Researcher: The target is a YbaK/aminoacyl-tRNA synthetase-associated domain-containing protein from a Candidatus Bathyarchaeota archaeon.

Target sequence: MNGLDKVEKFIKDYNVEGEFLRLDRYTKSSNDASKAVGIPKNHIVKTIIVIGSDNKPYAILLPGDKKINYDKLKKILKVRDVKLASFEVVKNTTGLEPGEVSPFTEEIKGLTCILDSSVTGKDIIVVGGGSHYTLIRTKTSEIIRTLKPIIAEISK

Starting minibinder: NEEEVTEEDLKEFEKDLAYAADYLGIDAYAEGEDPLDYEITEEMKKELSEETVEAYENLKKALKKFKETGDSSELKKEYEKFLEAFMEELV

Structure prediction before any mutation:
């Protein structure tokens, strides 16, 4: 099952409120997504896979204009260290390639998810849609409802 | 030690570099299949972020240095920077 199929199934299974946005060209970055849909970069929410020193993968959701604050993230996860997952680890964990990852998959829901607290002040957001050509316009409340993430300040 | 680059680490770094080259279109006109020989043209740089270009080139340089001299001192560091530049800019 490809990435788009995974996302579509999740949306159907959990009745996610959102709109698929299909693009004519490859959308690979939060900056590209912002330009393509005409929405500020800080309303693009990226999903990043990290590995803690406990050897567990975590899904980190944060605005497109922010970076992970690893010192804060380590404290929230109660681990000694956190690093970005390699591309192979992303694939093995999510079944998706880098640039395809969407929070709306069973694979992401099955992880411990951390949502950067800055996202909670936003109503409308855009996330990955499971393919290089798709995004999803949705609400922060849908992320919180379906993934039940830990909400914390983990960006800088 | 934990800073030592294993053969499996090297394969992973090269695979990820090749994936990035394909994803960014860098390999569209490249001859051969070795991502270490792919060059980012000035025209491509107009379409890529400066941070992404720098991270790609620095990892490529570190891999070449390791293959030529056995010096892996910067390789894991440049790989981590590459991951940060590439993965954190993705949706």
């Amino acid at each position: 099952m490809n990435g788009l199929d995974k996302v579509e199934k999740f949306i159907k299974d959990y009745n996610v409120e959102g709109e698929f946005l299909r693009l004519d060209r490859y959308t690979k970055s939060s900056n590209d997504a912002s330009k393509a849909v005409g929405i500020p970069k800080n309303h693009i929410v990226k999903t990043i896979i990290v590995i803690g020193s406990d050897n567990k993968p975590y899904a980190i959701l944060l605005p497109g204009d922010k970076k992970i604050n690893y010192d804060k993230l380590k404290k929230i996860l109660k681990v000694r260290d956190v690093k970005l997952a390699s591309f192979e680890v992303v694939k093995n964990t999510t079944g998706l390639e880098p640039g395809e990852v969407s929070p709306f998959t069973e694979e992401i829901k099955g992880l411990t998810c951390i949502l950067d607290s800055s996202v909670t002040g936003k109503d409308i957001i855009v996330v990955g849609g499971g393919s290089h050509y798709t995004l999803i316009r949705t609400k922060t409340s849908e992320i919180i409802r379906t993934l039940k993430p830990i909400i914390a300040e983990i960006s800088k | 030690n934990e800073e030592e680059v294993t053969e499996e680490d090297l394969k992973e770094f090269e695979k990820d570099l090749a994936y990035a080259a394909d994803y960014l279109g860098i390999d569209a006109y490249a001859e051969g299949e070795d991502p270490l020989d792919y060059e980012i043209t000035e025209e491509m740089k107009k379409e890529l972020s400066e941070e992404t270009v720098e991270a790609y080139e620095n990892l490529k340089k570190a891999l070449k240095k390791f293959k030529e001299t056995g010096d892996s001192s910067e390789l894991k560091k440049e790989y981590e920077k590459f991951l940060e530049a590439f993965m954190e800019e993705l949706v």

Modeller: All the structures and binding outcomes here are computed, and none comes from a measurement.

Researcher: The first round is M87Y, in binder helix 4, where the methionine rests against target Phe87. What happens?

Modeller: The modelled interface improves, and this design becomes the parent on which the next substitution is made. Binder Tyr87 keeps the contact with target Phe87, reaches target Ile48 and Leu84, and hydrogen-bonds to the backbone of target Ala85. The ring probably fills this hydrophobic patch more fully while the hydroxyl finds a polar partner.

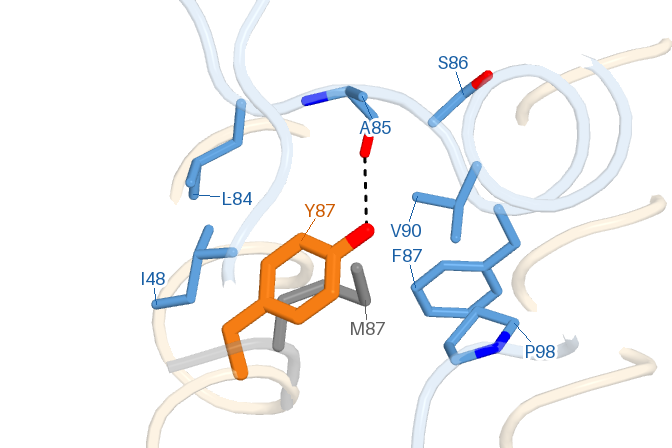
M87Y near target Ile48, Leu84, Ala85 and Phe87, with the old side chain gray, the new one orange and target residues blue. Dashes in these pictures mark polar contacts in a single prediction; a bond that most other predictions lack is treated as absent in the text.

Researcher: What about Y19Q+E51D+E80T?

Modeller: Tyr19, in binder helix 1, lies against target Phe87, Glu97 and Pro98 and hydrogen-bonds to the proline's backbone. Binder Glu51 in helix 3 has no lasting contact, and Glu80 in helix 4 grazes target Lys83. Predicted affinity is about the same, so the parent stays. Gln19 still touches target Phe87 and hydrogen-bonds to Glu97, while the other two new residues have no stable partner. Binder Ala20 and Tyr23 gain contacts nearby, perhaps compensating for the lost ring.

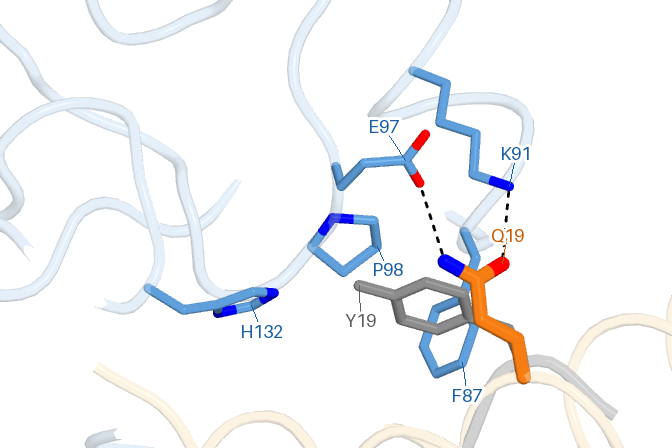
Y19Q beside target Phe87, Glu97 and Pro98.

Researcher: And Y19F+L24A+Y79Q?

Modeller: Binder Tyr19 has the contacts just described, Leu24 in helix 1 brushes target Lys28, and Tyr79 in helix 4 brushes target Ser86. Computed binding goes down, and the set is dropped. Phe19 packs as before but loses the hydrogen bond, Ala24 loses its light contact, and Gln79 retains one. Trimming two large hydrophobic residues might loosen the binder's own packing, but this round cannot separate the three effects.

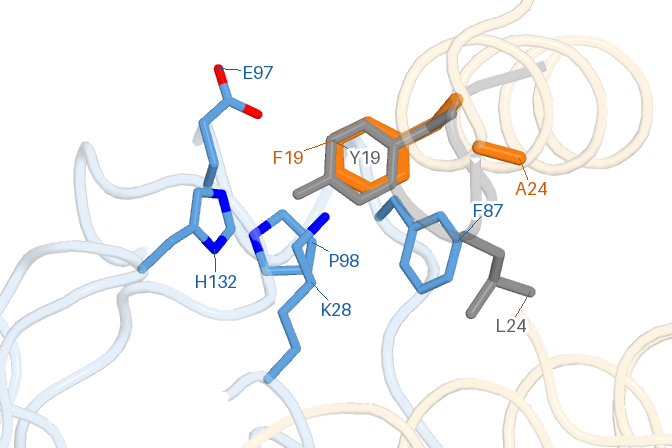
Y19F and L24A with target Lys28, Phe87, Glu97 and Pro98.

Researcher: How does L24M fare, given that the binder's leucine only skims target Lys28?

Modeller: It is predicted to be harmless, without any gain, and is not kept. Met24 hydrogen-bonds to that lysine through its backbone, which needs no particular side chain.

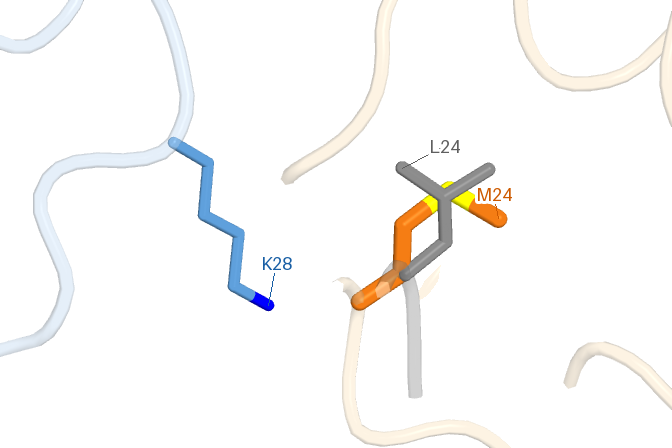
L24M next to target Lys28.

Researcher: Binder Glu88, in helix 4, leans on target Lys67 and forms a salt bridge with it. What does E88N do?

Modeller: Predicted affinity is higher, making this the new parent. Asn88 still touches Lys67, and binder Glu51 takes over the salt bridge. Perhaps one acid serves that lysine well enough. The contacts don't fully explain the gain, though: binder Lys15 loses its salt bridge to target Glu88, and like charges approach each other, including binder Glu12 and that same target glutamate.

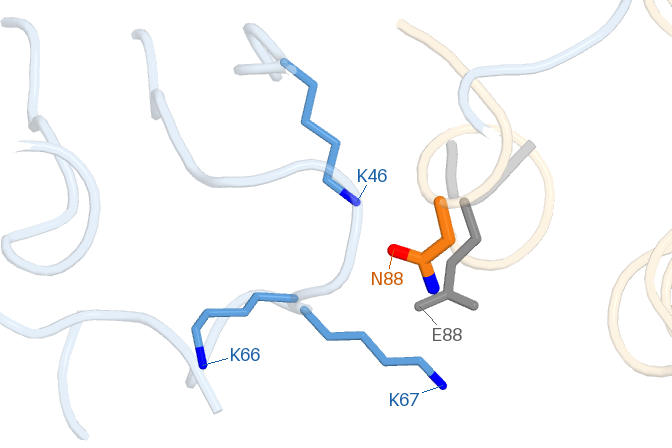
E88N among target Lys46, Lys66 and Lys67.

Researcher: Then take E12L. That glutamate, in binder helix 1, also hydrogen-bonds to target Ser86.

Modeller: Computed binding hardly moves, and the parent is unchanged. Leu12 sits against Ser86, and binder Asp16 gains a hydrogen bond to the backbone of target Phe87. Relief from the repulsion may roughly balance the loss of the glutamate's hydrogen bond.

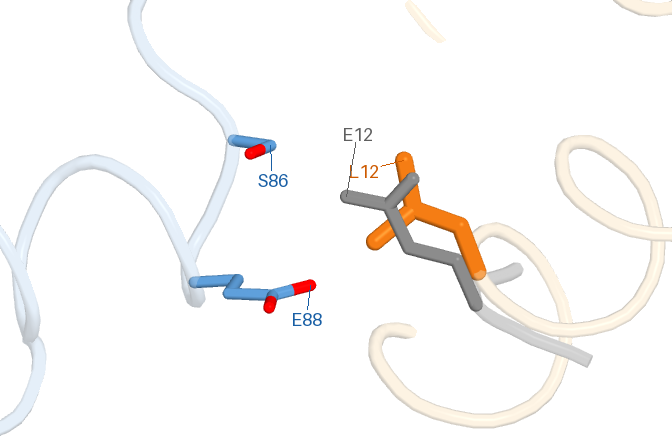
E12L facing target Ser86 and Glu88.

Researcher: What comes of E89M?

Modeller: Glu89, late in binder helix 4, touches target Ser29 and shares a backbone-to-backbone hydrogen bond with target Ser30. Its replacement is computed to be favorable and is carried forward. Met89 preserves both interactions and adds a hydrogen bond from its backbone to Ser30. Elsewhere, binder Tyr87 reaches target Val90, and binder Asp16 bonds to the backbone of target Phe87. An uncharged side chain here may let the binder settle more snugly.

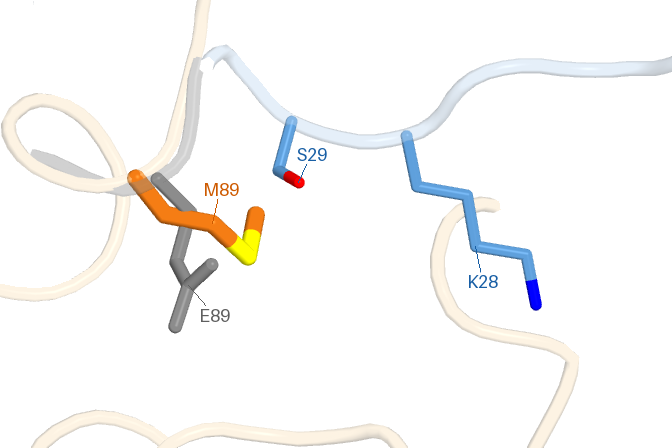
E89M alongside target Lys28 and Ser29.

Researcher: And E12M? Binder Glu12 now both touches and hydrogen-bonds to target Ser86, still close to target Glu88.

Modeller: Predicted affinity stays level, so the glutamate remains. Met12 keeps the packing and sheds both the hydrogen bond and the repulsion. As with leucine, the trade seems to be even.

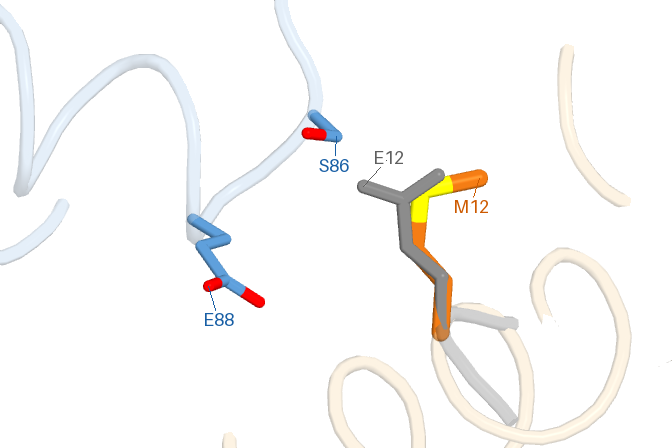
E12M near target Ser86 and Glu88.

Researcher: Binder Phe86, in helix 4, presses against target Phe87. How does F86W turn out?

Modeller: The modelled interface deteriorates, and the substitution is discarded. Trp86 meets the same phenylalanine without finding another partner. Binder Glu84 picks up target Tyr70, but binder Val91 loses target Leu135, which suggests that the bulkier ring shifts the end of the helix.

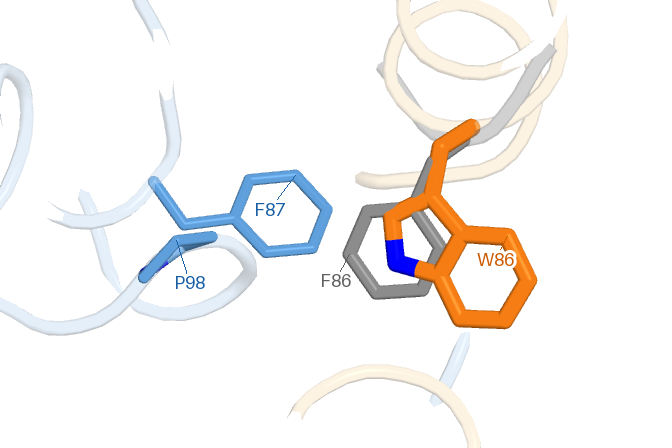
F86W with target Phe87 and Pro98.

Researcher: What about L83I, in the same helix? The binder's leucine contacts target Leu84, Ser86 and Phe87.

Modeller: Predicted affinity is far lower, so leucine stays. Ile83 retains target Leu84 and Phe87 and loses only Ser86, which seems too little to explain such a drop. Isoleucine branches next to the backbone, so it may fit this spot poorly and suit the helix less well.

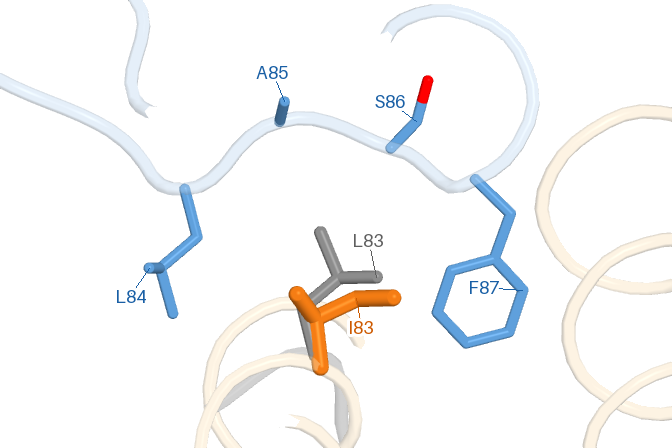
L83I against target Leu84, Ala85, Ser86 and Phe87.

Researcher: What is the result of E12T+E78A+E80Y?

Modeller: Binder Glu12 is still bonded to target Ser86 and near target Glu88. In binder helix 4, Glu78 has no regular partner and Glu80 only just reaches target Leu84. Computed binding goes up, and all three enter the parent. Thr12 grazes Ser86 without the charge conflict, Ala78 stays clear of the target, and Tyr80 lies against target Lys83. A ring along a lysine's hydrocarbon stem could help, as could shedding negative charge, but no single substitution can take the credit. Binder Leu83 also loses target Ser86 here, so that contact looks dispensable.

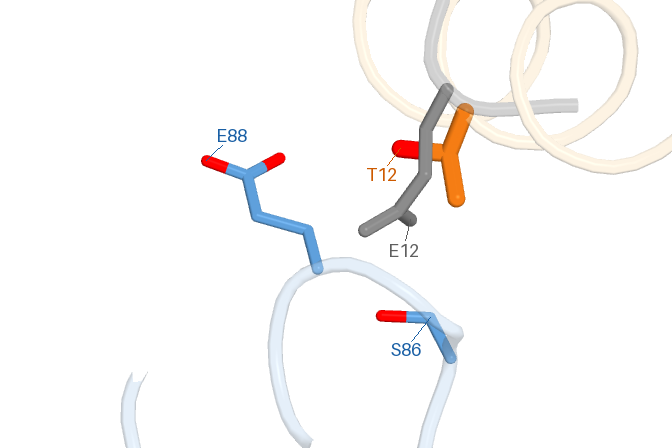
E12T beside target Ser86 and Glu88.

Researcher: How does Y19F do alone? The binder's tyrosine still covers target Phe87, Glu97 and Pro98, with its bond to the proline's backbone.

Modeller: There is little change in computed binding, and tyrosine is retained. Phe19 makes the same packing contacts without the hydrogen bond, so the hydroxyl appears to add little. That points toward L24A, Y79Q or the combination for the earlier decline, although the parent has changed since.

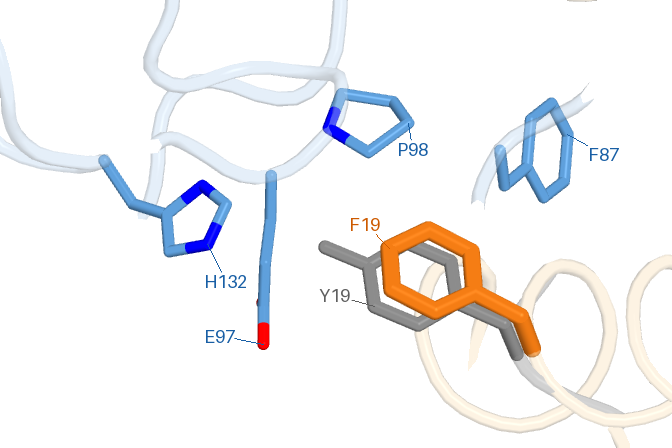
Y19F with target Phe87, Glu97, Pro98 and His132.

Researcher: And A21Q, at a position in binder helix 1 with no sustained target contact?

Modeller: It is predicted to be harmless but no help, and the parent stands. Gln21 doesn't engage the target either, which probably explains the indifference.

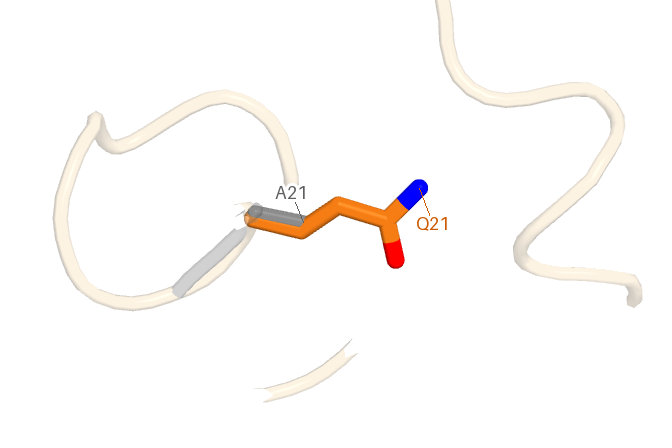
A21Q, with no target residue near enough to be drawn.

Researcher: What happens with E42D+Y80E+Y87M?

Modeller: Glu42, in binder helix 2, has no firm target contact. Binder Tyr80 rests on target Lys83, while binder Tyr87 spans target Ile48, Leu84, Phe87 and Val90 and bonds to the Ala85 backbone. The set is computed to be unfavorable and is set aside. Asp42 and Glu80 have no lasting partners, and Met87 holds only target Phe87. Losing Tyr87 is a likely cause, given the first round, though the other substitutions may contribute.

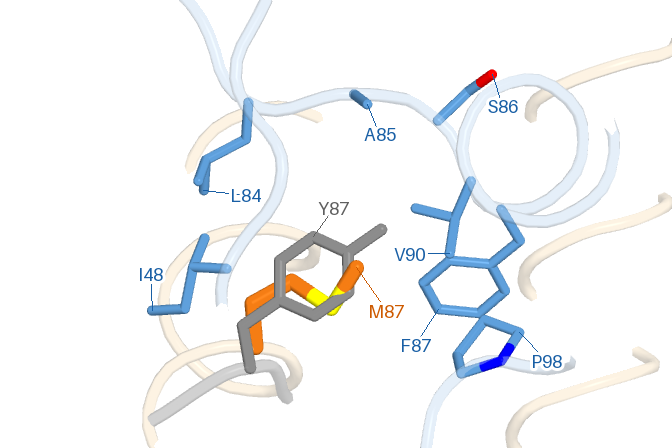
Y87M near target Ile48, Leu84, Ala85, Phe87 and Val90.

Researcher: Asp16, in binder helix 1, touches target Phe87 and hydrogen-bonds to its backbone. What does D16M do?

Modeller: Computed binding goes down sharply, and the aspartate stays. Met16 still touches the phenylalanine but loses the hydrogen bond. Binder Tyr87 gains target Pro98, while binder Phe82 loses target Phe87 and binder Met89 loses a bond to target Ser30. The short carboxylate probably caps a backbone NH at the start of a target helix, helping to position the binder.

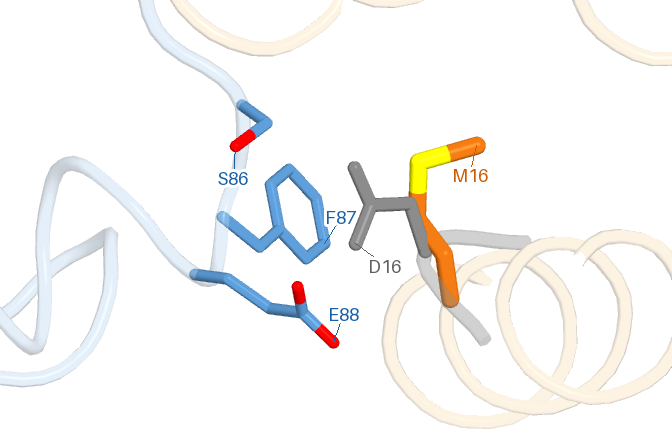
D16M next to target Ser86, Phe87 and Glu88.

Researcher: And E84D? That glutamate, in binder helix 4, makes glancing contact with target Tyr70 and Leu84.

Modeller: The modelled interface is about as good as before, so the parent is kept. Asp84 forms a salt bridge with target Lys67, perhaps adding little because binder Glu51 already pairs with that lysine.

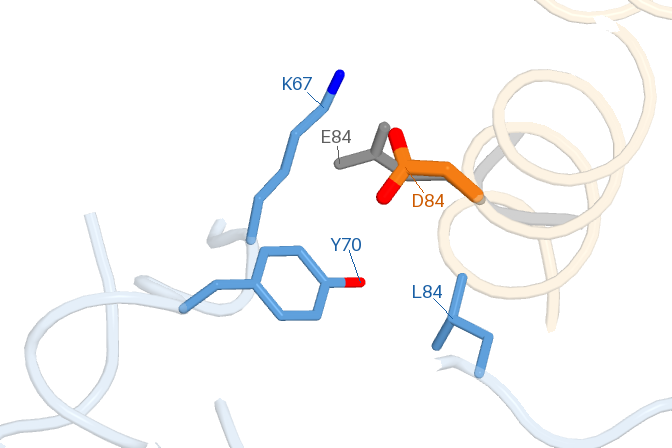
E84D among target Lys67, Tyr70 and Leu84.

Researcher: Which design comes out best overall?

Modeller: The one carrying E12T+E78A+E80Y+M87Y+E88N+E89M. Its predicted affinity is far higher than the starting design's, and its interface is modelled with confidence.

Final sequence: NEEEVTEEDLKTFEKDLAYAADYLGIDAYAEGEDPLDYEITEEMKKELSEETVEAYENLKKALKKFKETGDSSELKKAYYKFLEAFYNMLV

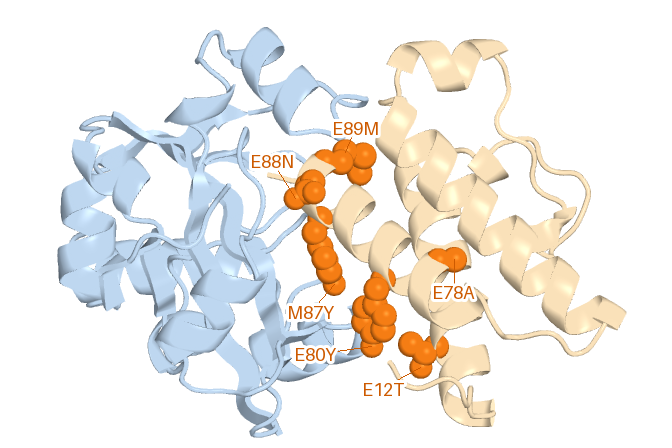
The whole final complex, with the target pale blue, the binder pale orange and side chains that differ from the start as orange spheres.

Researcher: So what does this target want from a binder?

Modeller: The predictions favor surrounding target Phe87 with hydrophobic side chains, supplied here by binder Tyr19, Phe82, Leu83, Phe86 and Tyr87. Binder position 87 does well with a tyrosine that extends to target Ile48 and Leu84 and bonds to the Ala85 backbone. Position 16 favors a short hydrogen-bond acceptor, aspartate, for the Phe87 backbone. Position 19 is more forgiving, accepting phenylalanine and, in one combination, glutamine.

Toward the end of binder helix 4, the predictions prefer uncharged Asn88 and Met89 to glutamates, with Glu51 pairing with target Lys67. Tyr80 against target Lys83 has support only as part of a group. The changes to avoid are methionine at binder position 16, isoleucine at 83 and, less severely, tryptophan at 86. An extra salt bridge or hydrogen bond at the rim does not by itself promise higher predicted affinity.